The binder covers a face of beta strands and their adjoining loops on a type II secretion system protein from a Candidatus Saccharibacteria bacterium. The surface is largely polar, with a few aliphatic and aromatic side chains among its serines, glutamines and glycines. The binder is a 115-residue nanobody.

Target sequence: MRTKFLKFRQAGDTIVEVMASITVLGLAMGAAYGLSNRSFNTAVHTHDRIEALSLAAGQIEFLKDRGLKNTIGTLPSGQFCFNDSNGSTMGVSSCQAYRGSIYNIVISYSANVFTVRTTWIAGGSGDQKQLTLFYKPPS

Starting nanobody: QVQLQESGGGLVQAGGSLRLSCAVSGISASLLITYWYRQAPGKQRELVAIINSEGYTNYADSAKGRFTISRDNTKNTVYLQMDNLKPEDTAVYYCNAQYGLDNYWGQGTQVTVSS

Here is the predicted structure of the unmutated complex.
Amino acid sequence: MRTKFLKFRQAGDTIVEVMASITVLGLAMGAAYGLSNRSFNTAVHTHDRIEALSLAAGQIEFLKDRGLKNTIGTLPSGQFCFNDSNGSTMGVSSCQAYRGSIYNIVISYSANVFTVRTTWIAGGSGDQKQLTLFYKPPS
Amino acid sequence: QVQLQESGGGLVQAGGSLRLSCAVSGISASLLITYWYRQAPGKQRELVAIINSEGYTNYADSAKGRFTISRDNTKNTVYLQMDNLKPEDTAVYYCNAQYGLDNYWGQGTQVTVSS
């Protein structure tokens, strides 16, 4: 009995496809979200987090561009960031953005993974907050 | 190798002014994000002011209009000018500097505002 249209309308292959899709979404959301889990347990302004995520995601896009153009090897070996207007690399002393708060953005590389960390000071409380994204370049 | 040394604290009457100094050695202060924090007895440490490497500043609500953060690159020193002081401003004031992922702290300087 395939009751048919409700419970079995897309058997085994569909379940695998859904689970693969959830896994990819979970990894992407985990990279943007779960790696800063401690920061999400505090009371923070939604605006500040959206700005931090926007800044960090922009940096990820520059890393992806370098991966696609096979120019990862031209990146600094230490800590750096990208200029968001032209995609050039800058030293960490130039890696602040002002968007109502001062955001500090640092990219580092270890174990074949780029880490993009954004830190800022929460309005009202004065606590330092952070958000971290990861990018693994294509092998 | 990087060191921060605060100075300029002391006792002052309400309505008075003090200027705190954070002398930076081992690195140019122009490369740093520098913070002033304060901690009153029995309270959590709170941010007071920020100056970044480009000279942008930001202030906690309790400090706006009364406190001014600045940097003198020729003396490699970050200042906190505190005007119109109130007894609530009594705390140990700490200088903190950030360079990339590295953080440096001074030992703190006591500010006491008498009523």

All structures and outcomes here are computed, not measured, and real binding may differ. Numbering runs sequentially along each chain and follows no antibody scheme. Every substitution is in the binder, and each step is compared with the parent, the best design up to that point.

At the start, CDR1 lies against target Ser93, Gln96, Asn104 and Ile121. CDR2 meets Ser93, Gln96, Tyr98, Ile102 and Ile121, while CDR3 reaches Gln79, Val92 and Val106. The binder's framework Leu47 rests on target Ile121 and Gly126.

Step 1, L31D/I33L/N58K, scores far above the starting design. Asp31 keeps the contact that leucine made with target Ser93, placing a polar group beside a polar neighbour. Leu33, branched farther from the backbone than isoleucine, retains target Gln96 and Asn104 and adds Ile102. In CDR2, Asn58 only grazed the target, whereas the longer Lys58 hydrogen-bonds to its Ser101. Hydrogen bonds also appear from binder Asn52 to the backbone of target Gln96, and from the backbone of binder Gly100 to target Asn104. The gain cannot be assigned to one substitution, and all three carry forward in the new parent.

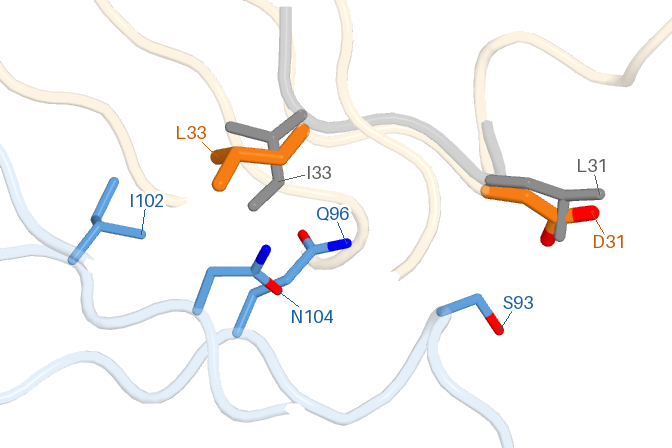
I33L and L31D near target Ser93, Gln96, Ile102 and Asn104, with old side chains gray, new ones orange and target residues blue. These views use one predicted model apiece and draw its polar contacts as dashes; the text goes by what most predictions agree on, which may be fewer bonds.

Step 2, Y56L/L101N/N103V, comes out far behind in the prediction. In CDR2, Leu56 gives up the tyrosine's packing against target Tyr98. In CDR3, Asn101 keeps leucine's contacts with target Gln79 and Val106 and adds hydrogen bonds to Gln79 and Arg117. Position 103 has no stable partner before or after. Binder Leu33 loses target Asn104 and binder Ile50 loses Ile102, so poorer packing may outweigh the new polar contacts.

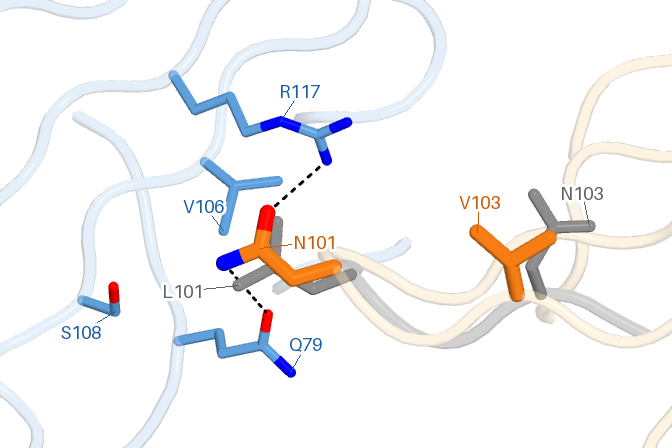
L101N and N103V with target Gln79, Val106, Ser108 and Arg117.

Step 3, Y35R/N52L/G100D, is predicted to be very harmful, and no reliable binding arrangement emerges. Arg35 would bring a charge to the spot where tyrosine covers target Ile121. Leu52 cannot make asparagine's side-chain hydrogen bond to target Gln96, and Asp100 adds bulk where the glycine backbone meets target Asn104. Any of these could be responsible.

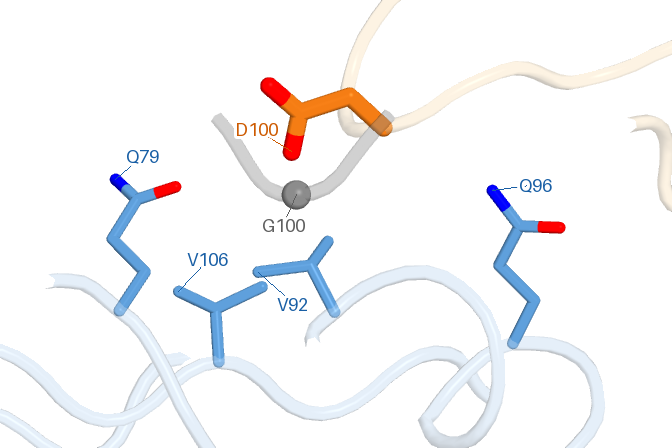
G100D with target Gln79, Val92, Gln96 and Val106.

In step 4, Y35E/N52L/Y56F scores far below the parent, again without a dependable model of the complex. Glutamate at 35, like arginine, seems a poor partner for the nonpolar target Ile121. However, both variants also carry Leu52, so charge is not isolated as the cause. Phe56 removes the hydroxyl from the ring that lay against target Tyr98.

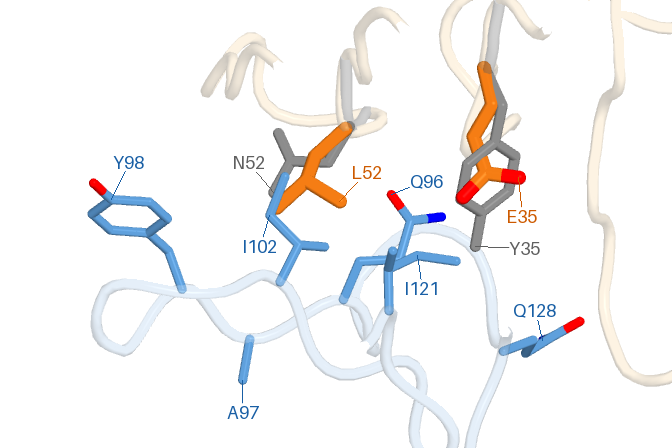
N52L and Y35E laid onto the parent's pose, with target Gln96, Ala97, Tyr98, Ile102, Ile121 and Gln128.

Step 5, L33P/L101F/N103S, falls far behind in the prediction. Phe101 extends leucine's footprint to target Ser108, Thr115 and Arg117, and Ser103, like the asparagine before it, finds no lasting partner. The compact Pro33 keeps target Gln96 but loses Ile102 and Asn104, while binder Asn52 and Ser53 lose hydrogen bonds to Gln96. Proline may disturb CDR1 and the neighbouring CDR2 more than the added ring can repay.

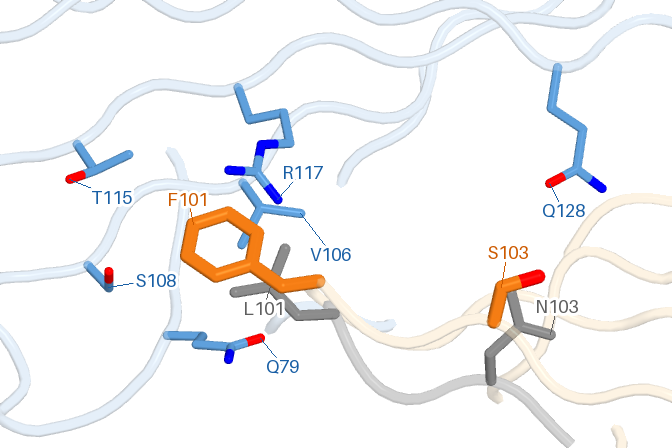
L101F and N103S with target Gln79, Val106, Ser108, Thr115, Arg117 and Gln128.

For step 6, D31E/L33I/Y56F, the predicted effect is strongly harmful. Glu31 trades packing on target Ser93 for a backbone hydrogen bond to Gln96. Returning to Ile33 drops the contact with target Ile102, and Phe56 lets go of Tyr98. Binder Ile50 and Leu47 also lose target Ile102 and Ile121, respectively. New hydrogen bonds form elsewhere, but apparently do not make up for the reduced hydrophobic cover.

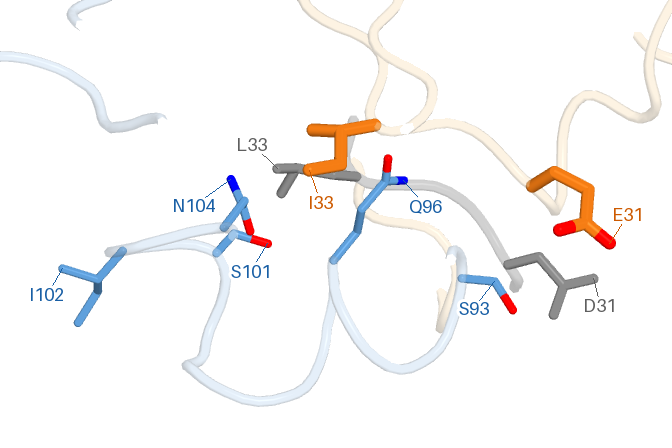
L33I and D31E with target Ser93, Gln96, Ser101, Ile102 and Asn104.

Step 7, L33F/Y35L/I50F, scores far below the parent and cannot be placed on the target with confidence. It changes side chains that together cover target Ile102 and Ile121, adding rings at 33 and 50 and removing the one at 35. All remain hydrophobic, which suggests that shape matters here as well as greasiness.

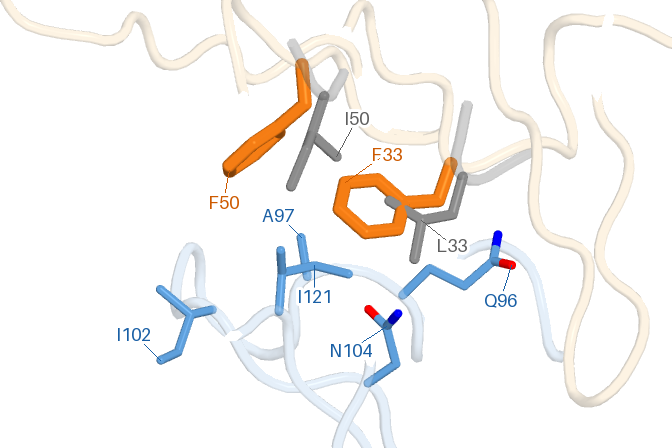
L33F and I50F with target Gln96, Ala97, Ile102, Asn104 and Ile121.

With D31L/L33P/L101F, step 8 comes out far behind in the prediction. Leu31 touches target Ser93 just as aspartate does. As in step 5, Pro33 retains only target Gln96, Phe101 spreads toward Arg117, and binder Asn52 loses its hold on Gln96. Binder Ile50 also leaves target Ile121. The repeat casts suspicion on the Pro33 and Phe101 pair without separating their effects.

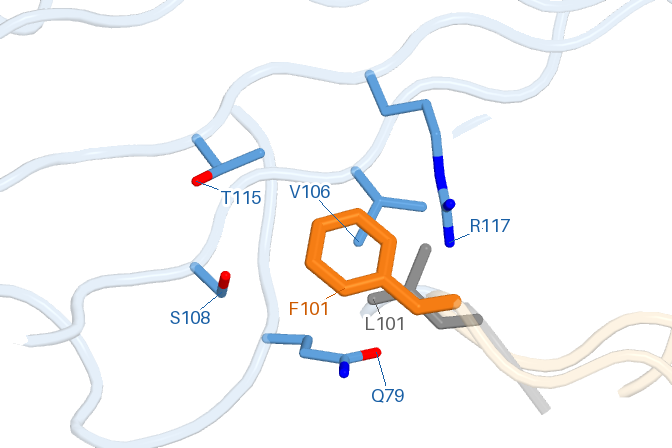
L101F with target Gln79, Val106, Ser108, Thr115 and Arg117.

Step 9, L32Y/S53A/Y56I, is predicted to do great harm, leaving the complex uncertain. Ala53 lacks the hydroxyl through which serine hydrogen-bonds to target Gln96 and the backbone of Ser93, a plausible cost. Tyr32 also enlarges a CDR1 residue that only brushed target Gln96, and Ile56 replaces the ring beside target Tyr98.

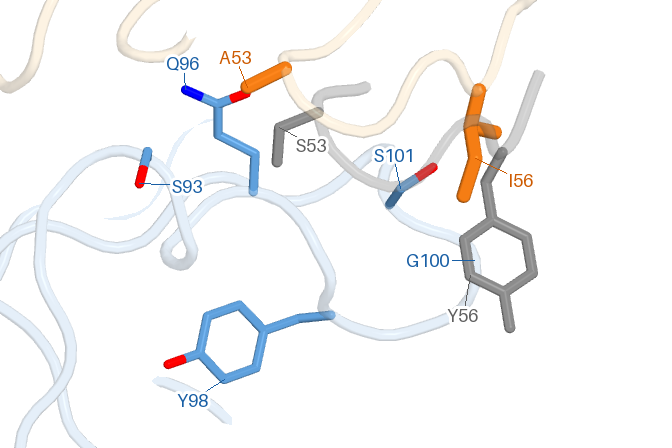
S53A and Y56I with target Ser93, Gln96, Tyr98, Gly100 and Ser101.

Step 10, Y35W/Y56L/L101N, scores above the parent. Trp35 keeps tyrosine's contact with target Ile121, now with a broader ring. Leu56 holds target Tyr98 and adds Ile102. Asn101 preserves the contacts with target Gln79 and Val106, and its amide hydrogen-bonds to Arg117, which leucine's side chain cannot do. In the framework, Arg45 gains a salt bridge with target Asp127 and a hydrogen bond to the Gly126 backbone, and Leu47 reaches target Gly123. These gains come with looser contact at binder Leu33 and loss of the hydrogen bond from binder Asn52 to target Gln96.

Leu56 and Asn101 also appeared in step 2, so their value seems to depend on context. Gaining Trp35, keeping Asn103, or both could explain the difference. This variant becomes the parent, carrying all three substitutions forward.

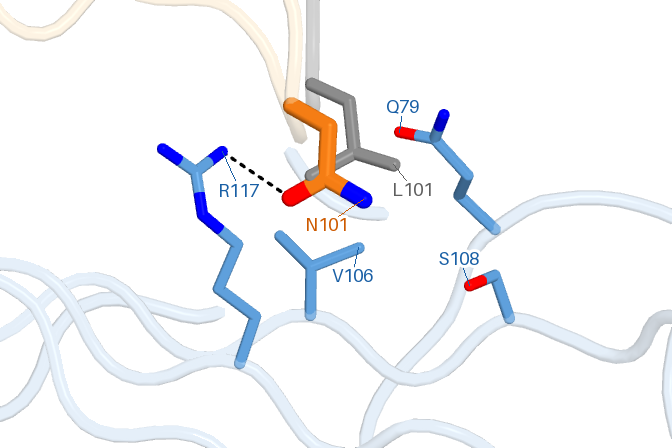
L101N with target Gln79, Val106, Ser108 and Arg117.

In step 11, I50T/Y99F/G100I scores far below the new parent and yields no trustworthy complex. Thr50 is smaller and more polar than the isoleucine spanning target Ile102 and Ile121. Phe99 keeps a ring where tyrosine meets target Val92, but the branched Ile100 may hinder the CDR3 backbone's approach to target Asn104.

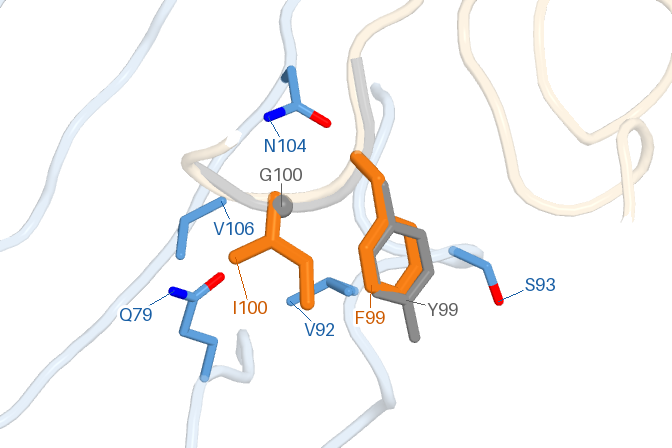
G100I and Y99F laid onto the parent's pose, with target Gln79, Val92, Ser93, Asn104 and Val106.

Step 12, D31N/L33I/G100D, proves very harmful in the prediction, with no settled placement. Asn31 removes the charge beside target Ser93, and Ile33 alters a side chain now only lightly engaged. Asp100 is the more drastic change, and may crowd the backbone hydrogen bond to target Asn104.

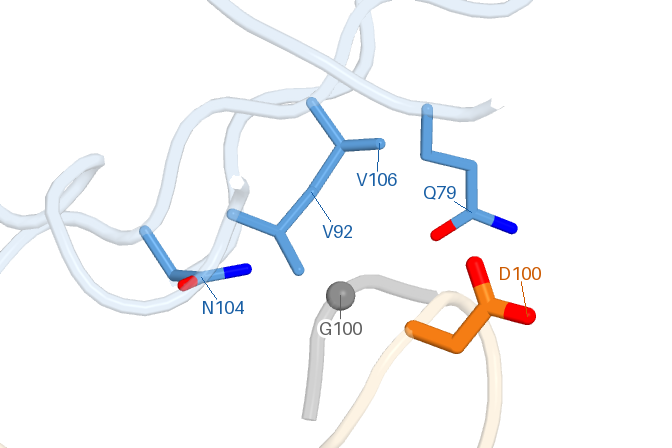
G100D laid onto the parent's pose, with target Gln79, Val92, Asn104 and Val106.

Step 13, L33I/W35Y/L56F, lands far behind in the prediction. Ile33 regains target Gln96 and Asn104, and Tyr35 keeps Ile121 while adding a hydrogen bond to Gln128. Yet Phe56 loses both target Tyr98 and Ile102, and the binder shifts. Its Arg45 parts from target Gly126 and Asp127, and its Leu47 from Ile121. Those losses probably outweigh the local gains.

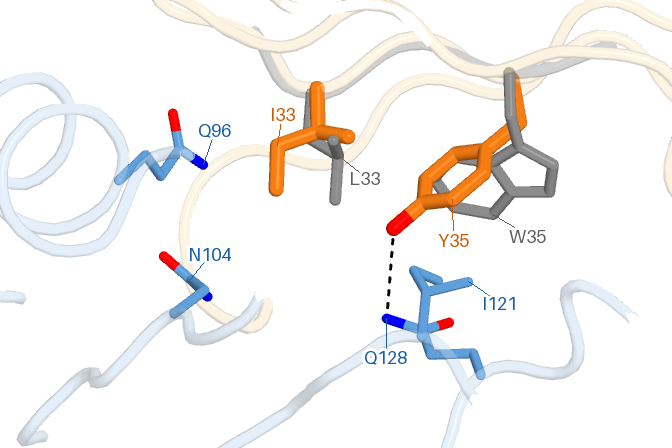
W35Y and L33I, with the parent laid onto the new pose, beside target Gln96, Asn104, Ile121 and Gln128.

Step 14, K58I/Q98E/N101V, scores far below the parent, and its position on the target is unresolved. Ile58 cannot supply lysine's hydrogen bond, which in this parent goes to the backbone of target Gly100. Val101 likewise has no polar group for target Arg117. Glu98 replaces a CDR3 amide that bonds to target Thr119 and Gln128 with a charged group that ordinarily only accepts hydrogen bonds.

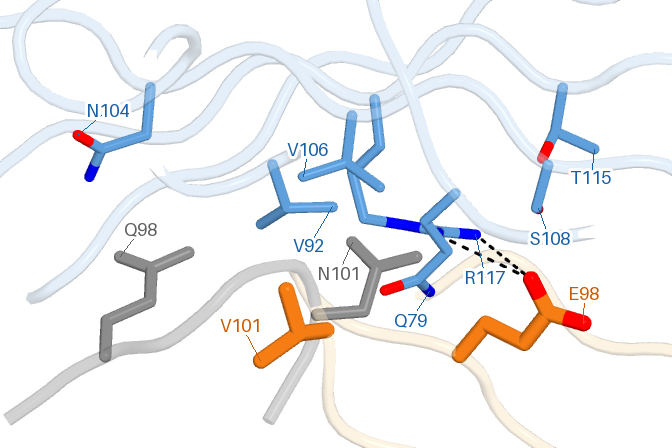
N101V and Q98E with target Gln79, Val92, Asn104, Val106, Ser108, Thr115 and Arg117.

Step 15, S53T/G100K/N101A, is predicted to be highly harmful and gives no convincing arrangement. Thr53 keeps the hydroxyl but adds a methyl close to target Ser93 and Gln96. Lys100 puts a long charged chain where glycine approaches target Asn104, and Ala101 removes the amide that reaches target Arg117. Their separate costs are unknown.

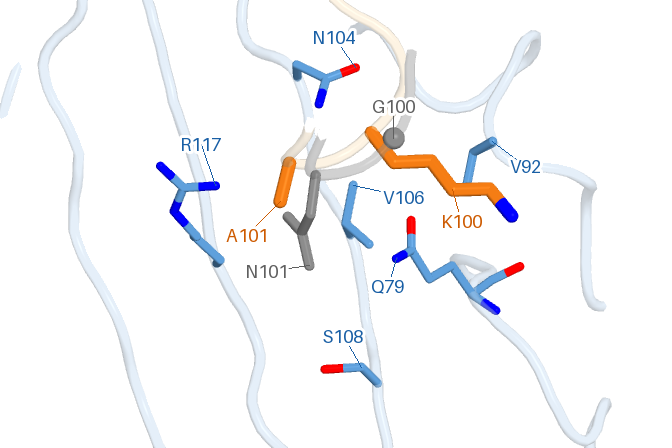
N101A and G100K laid onto the parent's pose, with target Gln79, Val92, Asn104, Val106, Ser108 and Arg117.

The best design overall is that of step 10, carrying L31D/I33L/Y35W/Y56L/N58K/L101N. It scores far above the start, and its interface is predicted with confidence.

Final nanobody: QVQLQESGGGLVQAGGSLRLSCAVSGISASDLLTWWYRQAPGKQRELVAIINSEGLTKYADSAKGRFTISRDNTKNTVYLQMDNLKPEDTAVYYCNAQYGNDNYWGQGTQVTVSS

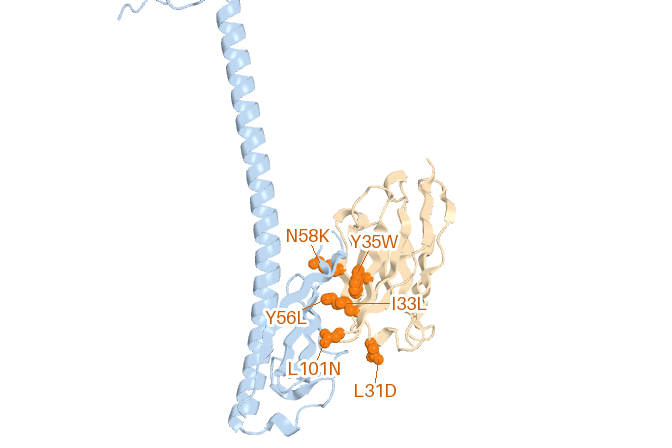
The whole final complex, with the target pale blue, the binder pale orange and side chains that differ from the start as orange spheres.

On this target, the predictions favor well-fitted hydrophobic cover over Ile121, Ile102 and Tyr98, supplied by binder Trp35, Leu47, Ile50 and Leu56, with Tyr99 resting on target Val92. Around that core they favor polar partners: binder Ser53 for target Ser93 and Gln96, Lys58 for the Gly100 loop, Gln98 for Thr119 and Gln128, Asn101 for Arg117, and framework Arg45 for Asp127. They also favor keeping glycine at binder position 100, whose backbone bonds to target Asn104.

The predictions argue against a charge at binder position 35, proline at 33, phenylalanine at 56, any of the side chains tried at 100, and new contacts gained at the expense of the hydrophobic core. Because every step combines substitutions, these preferences are inferences about combinations, and no single residue's contribution is established.